# Designing a nanobody against a HicB-like antitoxin

A methionine on a β-strand lay in the middle of this binding site, with acidic residues on neighbouring strands and a helix alongside. The target was a bacterial protein with a HicB-like antitoxin domain, and the binder was a 114-residue nanobody. Every structure and binding outcome here came from computation, and none was measured.

Target sequence: MPERTRAKVLVNLIYDKDYKGYVAEVPQLPGCMSQGKTAEAALKNARKAIRVYLREAGGRRLREVPEVITSQIEVRL

Starting nanobody: QVQLVESGGGLVQAGGSLRLSCAASGSEKLTEAIGWYRQAPGKQRELVAAITYGGRTNYADSVKGRFTLSRDNAKNTVYLQMNSLKPEDTAVYYCNVVYSDRYWGQGTQVTVSS

The two are predicted to dock like this:
């Protein structure tokens, strides 16, 4: 049976008003991006882009990326 | 998938500049996010930079600050401006839709001499 490595990869979704849809950025994989007209489509395309990055055209292994922690803080204005 | 044609490569001295183009063939529209990749002899292809339809860009660490992507959606063309070129940038450069693992073009050769 083939074994496949599974990894959790952080993806940021950003609404782009010129595209009228979502851009997906992958902070752990510099240069890796995708887009889609819905959040679901952008994430689906991000999965494909990440696979291309790691399997076909990536110059960086996932274990070599810096740790990324995402946080939200409240700021009184 | 839209067919893409790379152009603009050549021989340049270190420190020089080149501008690569990635154009949709025929009258096809280019609405996808586009990545530029490069492959040096004996090495794996690596992602250099990507640009979304709306113009958002992201770069590999090795080229950040030296390379600039742009696109002209009316012309269905993406441009890679390469400045401060180094011999290590010598490679065949390809463009492709960012989630595609096939339909690679012939690429365009960039050779940077010392």
């Amino acid at each position: 049976m083939p074994e496949r490595t599974r990894a959790k990869v952080l993806v940021n979704l950003i609404y782009d008003k010129d595209y009228k849809g979502y851009v997906a950025e992958v902070p752990q994989l510099p240069g890796c991006m995708s887009q889609g007209k819905t959040a679901e489509a952008a994430l689906k395309n991000a999965r494909k882009a990440i696979r291309v990055y790691l399997r076909e055209a990536g110059g960086r292994r996932l274990r070599e990326v810096p740790e990324v922690i995402t946080s939200q803080i409240e700021v009184r204005l | 998938q839209v067919q893409l044609v790379e152009s603009g490569g050549g021989l340049v001295q270190a420190g020089g500049s080149l501008r690569l183009s990635c154009a949709a063939s025929g009258s096809e529209k280019l609405t996808e996010a586009i990545g530029w990749y490069r492959q040096a002899p004996g090495k794996q292809r690596e992602l250099v930079a990507a640009i979304t339809y709306g113009g958002r860009t992201n770069y590999a660490d090795s080229v950040k600050g030296r390379f600039t992507l742009s696109r002209d959606n009316a012309k269905n063309t993406v441009y890679l401006q390469m400045n401060s070129l180094k011999p290590e940038d010598t490679a065949v450069y390809y463009c492709n839709v960012v989630y595609s693992d096939r339909y690679w073009g012939q690429g365009t050769q960039v050779t940077v001499s010392s």

Residues are numbered sequentially along each chain, without an antibody numbering scheme. In the starting model, the binder's CDR2 residues A50, T52, R56 and N58 gathered around that methionine, the target's M33. CDR3 reached the target's helix, while framework residues met the loops at target G31 and A57. Each variant was made from, and compared with, the current lead, initially the starting nanobody. Edits always came in pairs, so no outcome could be assigned to one edit alone.

## CDR2 and the strand surface

The predicted binding call for R56→L + Y59→V was a loss. The binder's R56 had lain against target I14, E25 and M33, forming a salt bridge with E25. Leucine touched target V23, E25 and M33 but had no charge to offer the glutamate. Position 59 only grazed target P30 and G31 with either side chain. New salt bridges appeared elsewhere, but the framework lost a backbone hydrogen bond to target A57.

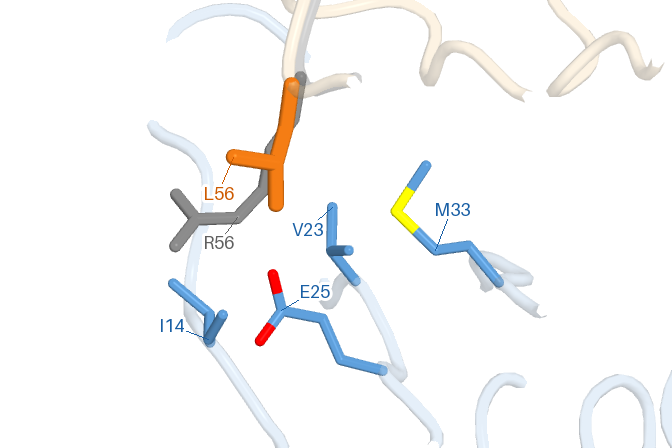
R56→L beside target I14, V23, E25 and M33, with the old side chain in gray, the new one in orange and target residues in blue. Here and below, any dashes link polar atoms that lie close in one sampled model; a bond that most other predictions lack is treated as absent in the text.

With A33→L + R56→M swapped in, the nanobody ended up a weaker predicted binder. Methionine kept the contacts with target I14 and M33 but gave up the salt bridge. In CDR1, leucine extended alanine's contact with target Q35 to M33 and S34. The pose shifted, and binder Y37 and L47 lost packing contacts, suggesting that the added bulk was accommodated at the framework's expense.

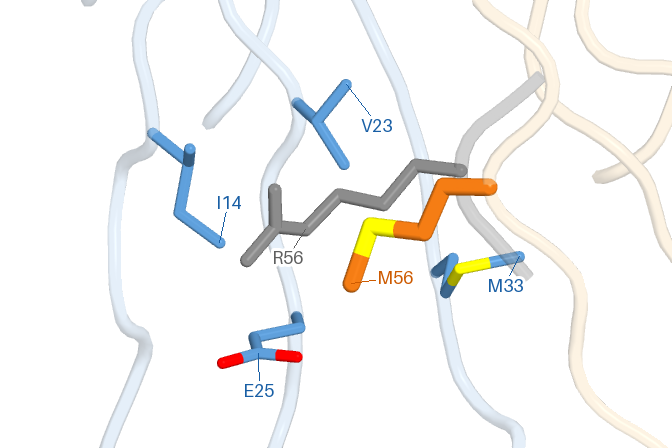
R56→M with target I14, V23, E25 and M33.

The computed outcome of G54→H + R56→S was a strongly destabilized complex. The binder's G54 had sat at the fringe of target D16 and D18, and serine was too short and uncharged to replace arginine's salt bridge. No reliable pose emerged, so the new contacts were unknown.

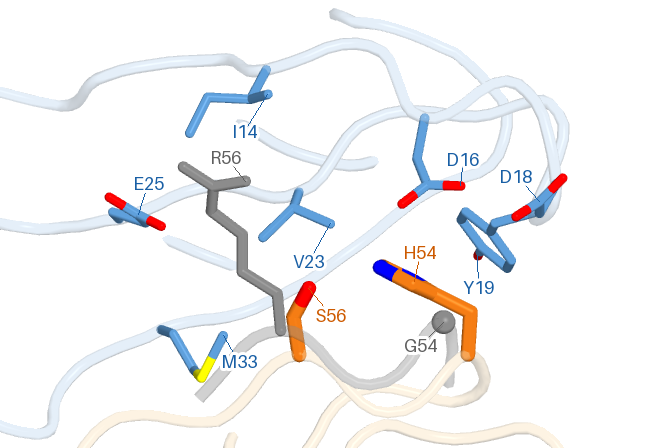
R56→S + G54→H with target I14, D16, D18, Y19, V23, E25 and M33.

After G54→A + V98→I, the predicted affinity was lower. Alanine merely brushed target D16, D18 and Y19, and isoleucine met target M33 and S34 just as valine had. These local contacts did little to explain the loss. Farther off, two salt bridges formed, but the framework's hydrogen bond to target A57 disappeared again.

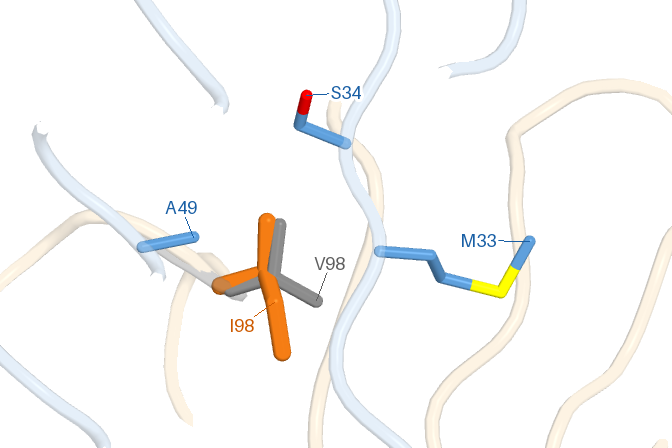
V98→I with target M33, S34 and A49.

For G54→P + R56→E, the predicted call was a loss. Proline made fuller contact than glycine, resting on target D16, Y19 and V23. The binder's new glutamate touched target V23, but it forfeited the E25 salt bridge and brought a negative charge near target D16. Repulsion on this acidic surface plausibly outweighed the extra packing.

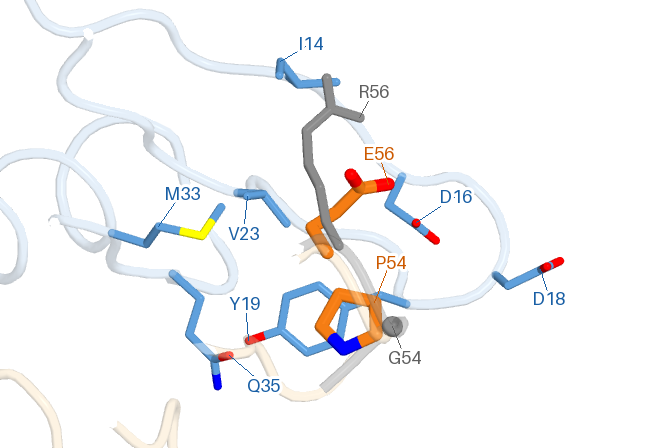
R56→E + G54→P with target I14, D16, D18, Y19, V23, M33 and Q35.

Swapping in T52→L + Y59→F gave a much weaker predicted binder. Threonine had rested on target V23 and M33, and leucine reached S34 and Q35 as well, while phenylalanine made no lasting target contact. The pose moved and binder Y37 and L47 again lost packing, so the broader contact at 52 may have reflected a poor fit.

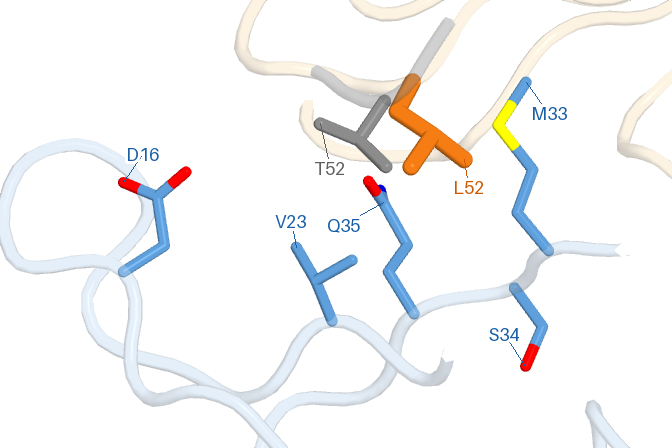
T52→L with target D16, V23, M33, S34 and Q35.

## CDR3 and the helix

In the model, E32→V + Y99→W destabilized the complex. Binder position 32 hardly reached target Q35 before or after. Y99 had lain along target N45, K48 and A49 in the helix, whereas tryptophan left A49 and spread onto S34 and Q35. Binder V98 lost its contact with S34, and T52 its contact with M33, hinting that the larger ring disturbed its neighbours.

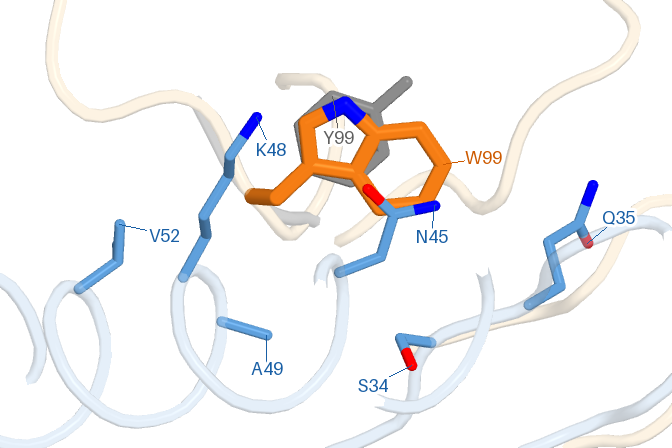
Y99→W with target S34, Q35, N45, K48, A49 and V52.

After R56→K + Y99→V, the predicted affinity was higher, and this variant became the current lead. Valine kept the contacts with target N45 and K48 but let go of A49. Lysine preserved the positive charge near the acidic strands, although here it touched only target V23 and made no salt bridge. Binder A50 also lost contact with target M33. The contacts therefore did not explain the gain, though smaller side chains may have let the loops settle more easily.

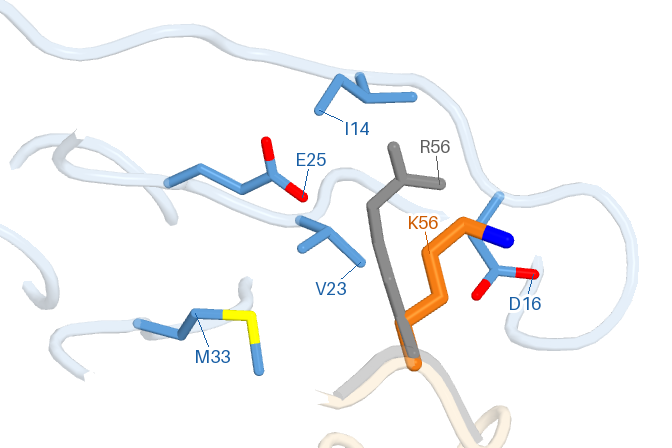
R56→K with target I14, D16, V23, E25 and M33.

## The polar rim around the methionine

The predicted call for N58→M + D101→L was a large loss. The binder's N58 had hydrogen-bonded to the backbone of target G31 while touching G31 and M33. Methionine kept that packing and added target E25, but could not make the hydrogen bond. Leucine at 101 removed a like-charge approach to target E56 and met target V52 instead. That apparent relief was not enough, perhaps because the polar contact at 58 mattered more.

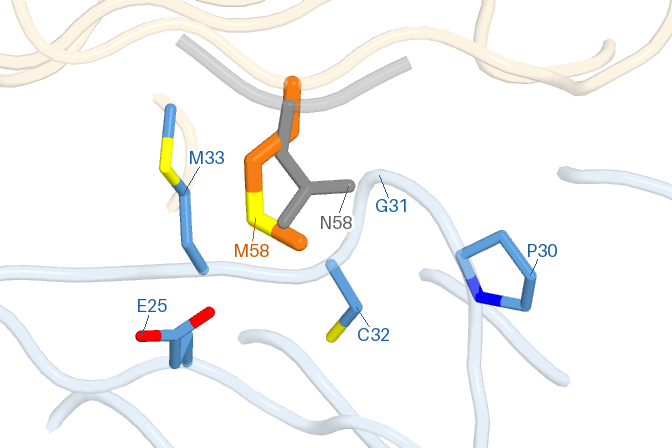
N58→M with target E25, P30, G31, C32 and M33.

With T52→N + T57→A, the nanobody ended up a stronger predicted binder, and both edits were carried into the current lead. Asparagine stayed against target V23 and traded threonine's contact with M33 for a hydrogen bond to target D16, a natural partner for its amide. Binder position 57 remained only marginally in touch with M33.

Nearby, binder A50 regained target M33, N58 moved its hydrogen bond from target G31 to E25, and K56 was now salt-bridged to E25. This network of donors facing acidic groups offered a likely reason for the gain.

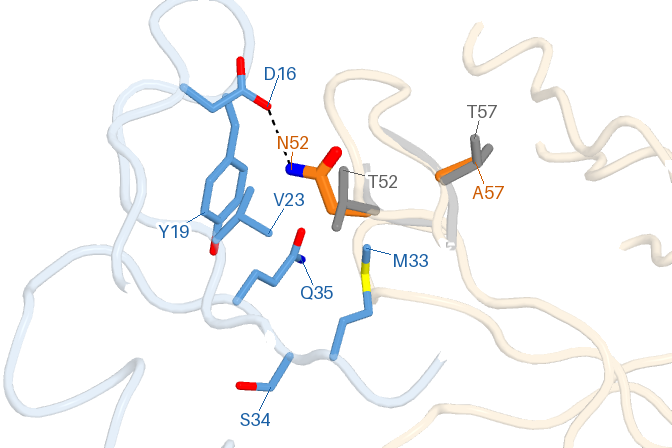
T52→N + T57→A with target D16, Y19, V23, M33, S34 and Q35.

The computed outcome of N52→L + K56→R was severe destabilization, with no dependable pose. Leucine could not maintain the hydrogen bond to target D16, whereas arginine kept the charge and had paired with target E25 in the starting design. Leucine was thus the likelier cause, especially as it had already appeared in one much weaker variant.

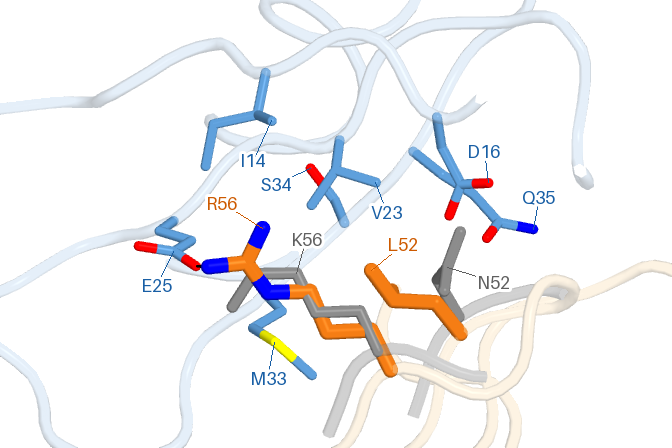
N52→L + K56→R with target I14, D16, V23, E25, M33, S34 and Q35.

After G54→H + D101→W, the predicted affinity was far lower. Binder G54 had skirted target D16, D18 and Y19, and D101 had rested against target E56. Both gave way to bulky rings, which may have crowded the interface, but the pose was too uncertain to show it.

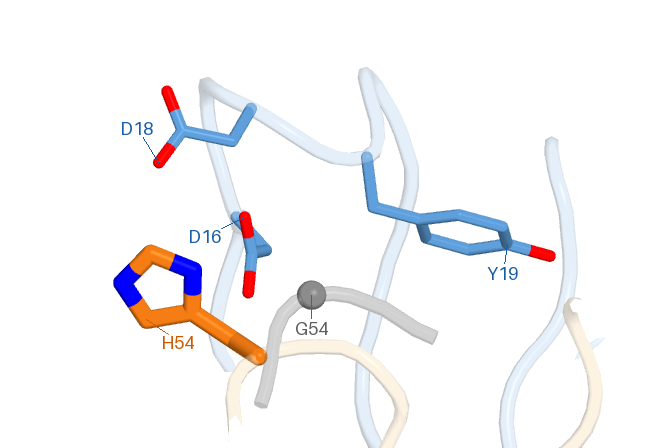
G54→H with target D16, D18 and Y19.

For I51→M + N52→V, the predicted call was a large loss. Binder position 51 only skimmed target M33 with either residue. Valine touched target V23, M33 and Q35 but had no donor for D16, and binder L47 lost its backbone hydrogen bond to target A57. As with leucine at 52, extra nonpolar contact seemed a poor exchange for a polar side chain.

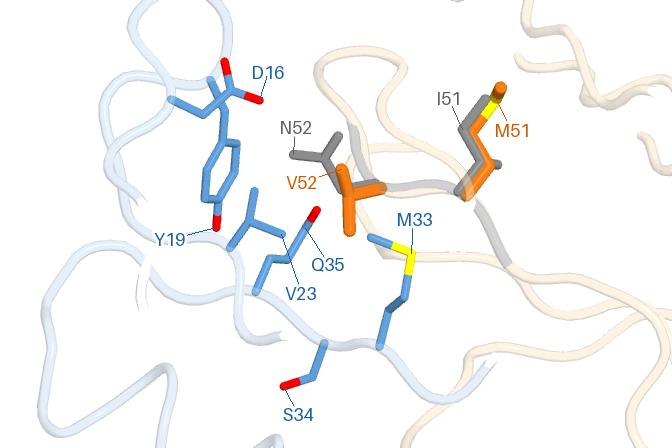
N52→V + I51→M with target D16, Y19, V23, M33, S34 and Q35.

## The flanks of CDR2

Swapping in A50→M + N58→Y left a far weaker predicted binder that could not be placed with confidence. Both original residues had touched target M33, and N58 had also hydrogen-bonded to target E25. Two larger side chains may have overfilled the space around the methionine, and tyrosine's hydroxyl would lie well beyond the position of asparagine's amide.

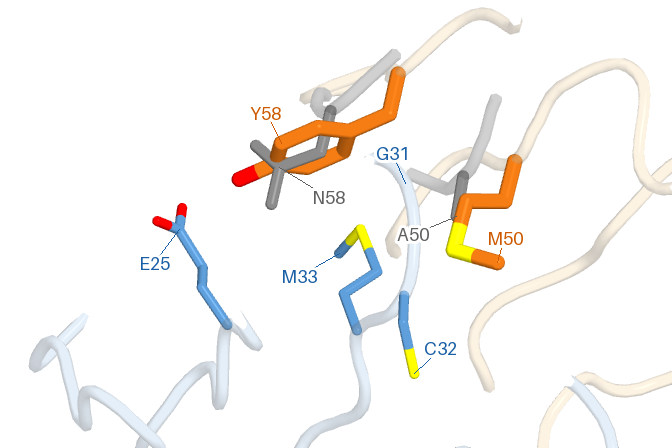
N58→Y + A50→M with target E25, G31, C32 and M33.

By prediction, G54→I + N58→L greatly destabilized the complex, and no trustworthy pose remained. Leucine resembles asparagine in size but cannot donate a hydrogen bond to target E25. Isoleucine also put a branched side chain where glycine had faced the target's D18 loop. Either change could have been costly.

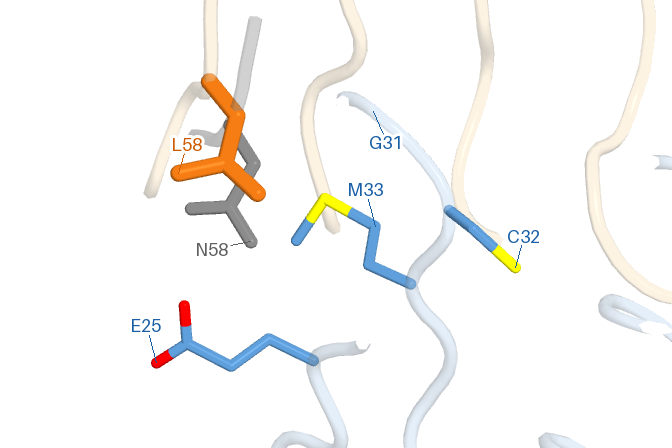
N58→L with target E25, G31, C32 and M33.

After G54→M + Y59→W, the predicted affinity was much lower, again without a reliable pose. Neither original residue had more than grazed the target, G54 near target D16, D18 and Y19, and Y59 near P30 and G31. Lost contacts therefore explained little. Glycine may instead have provided clearance or a backbone shape that the CDR2 turn needed.

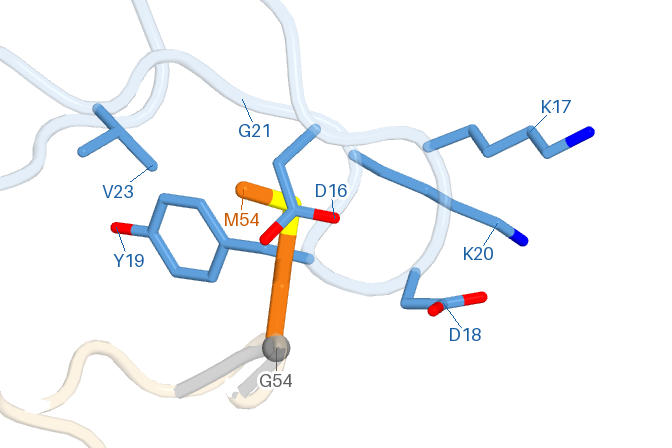
G54→M, with the variant laid onto the earlier design's pose, beside target D16, K17, D18, Y19, K20, G21 and V23.

The predicted call for N58→F + D101→A was a large loss, with the binder's placement unresolved. Alanine removed the negative charge beside target E56, while phenylalanine removed the donor to target E25. The result echoed the other replacements of N58, consistent with a need for a compact amide there.

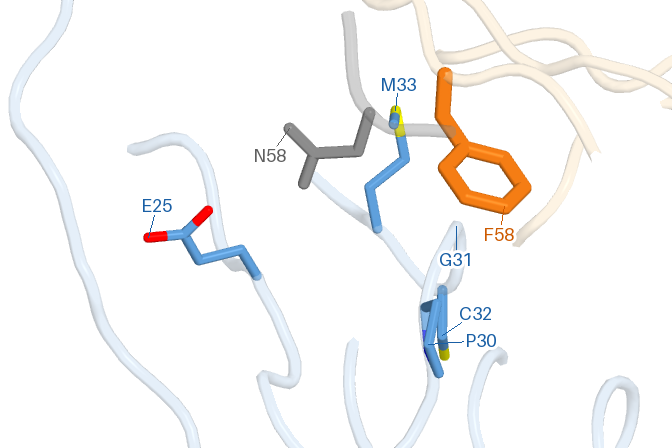
N58→F with target E25, P30, G31, C32 and M33.

## The whole interface

The best design carried T52→N + R56→K + T57→A + Y99→V. Its predicted binding was far better than that of the starting nanobody, and its interface was modelled with confidence.

Final nanobody: QVQLVESGGGLVQAGGSLRLSCAASGSEKLTEAIGWYRQAPGKQRELVAAINYGGKANYADSVKGRFTLSRDNAKNTVYLQMNSLKPEDTAVYYCNVVVSDRYWGQGTQVTVSS

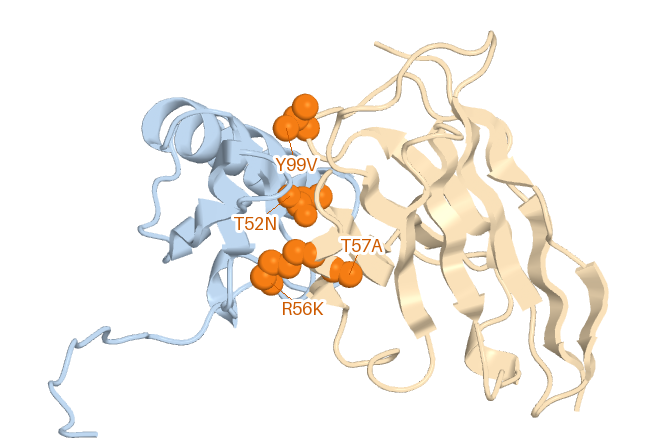
The whole final complex, with the target in pale blue, the binder in pale orange and the side chains that differ from the start as orange spheres.

The predictions favored modest packing around target M33, combined with polar partners for the acidic residues nearby. In the binder, that meant a small A50 against M33, an amide at 52 for target D16, and lysine at 56 with an amide at 58 for target E25. Alanine was accepted at 57. In CDR3, compact valines at 98 and 99 covered target S34, N45 and K48. The backbone hydrogen bonds from binder T31 and Y53 to target Q35, and from binder L47 to target A57, persisted from start to finish and appeared worth protecting.

With the caution that every edit had a partner, the predictions argued against nonpolar residues at binder positions 52 and 58, a neutral or acidic residue at 56, any of the tested replacements for G54, and added bulk at 33, 50, 98 or 99. Binder D101 remained close to the like-charged target E56, but no variant that replaced it improved predicted binding. On this surface, the models favored well-placed hydrogen-bond donors and compact side chains over additional hydrophobic contact.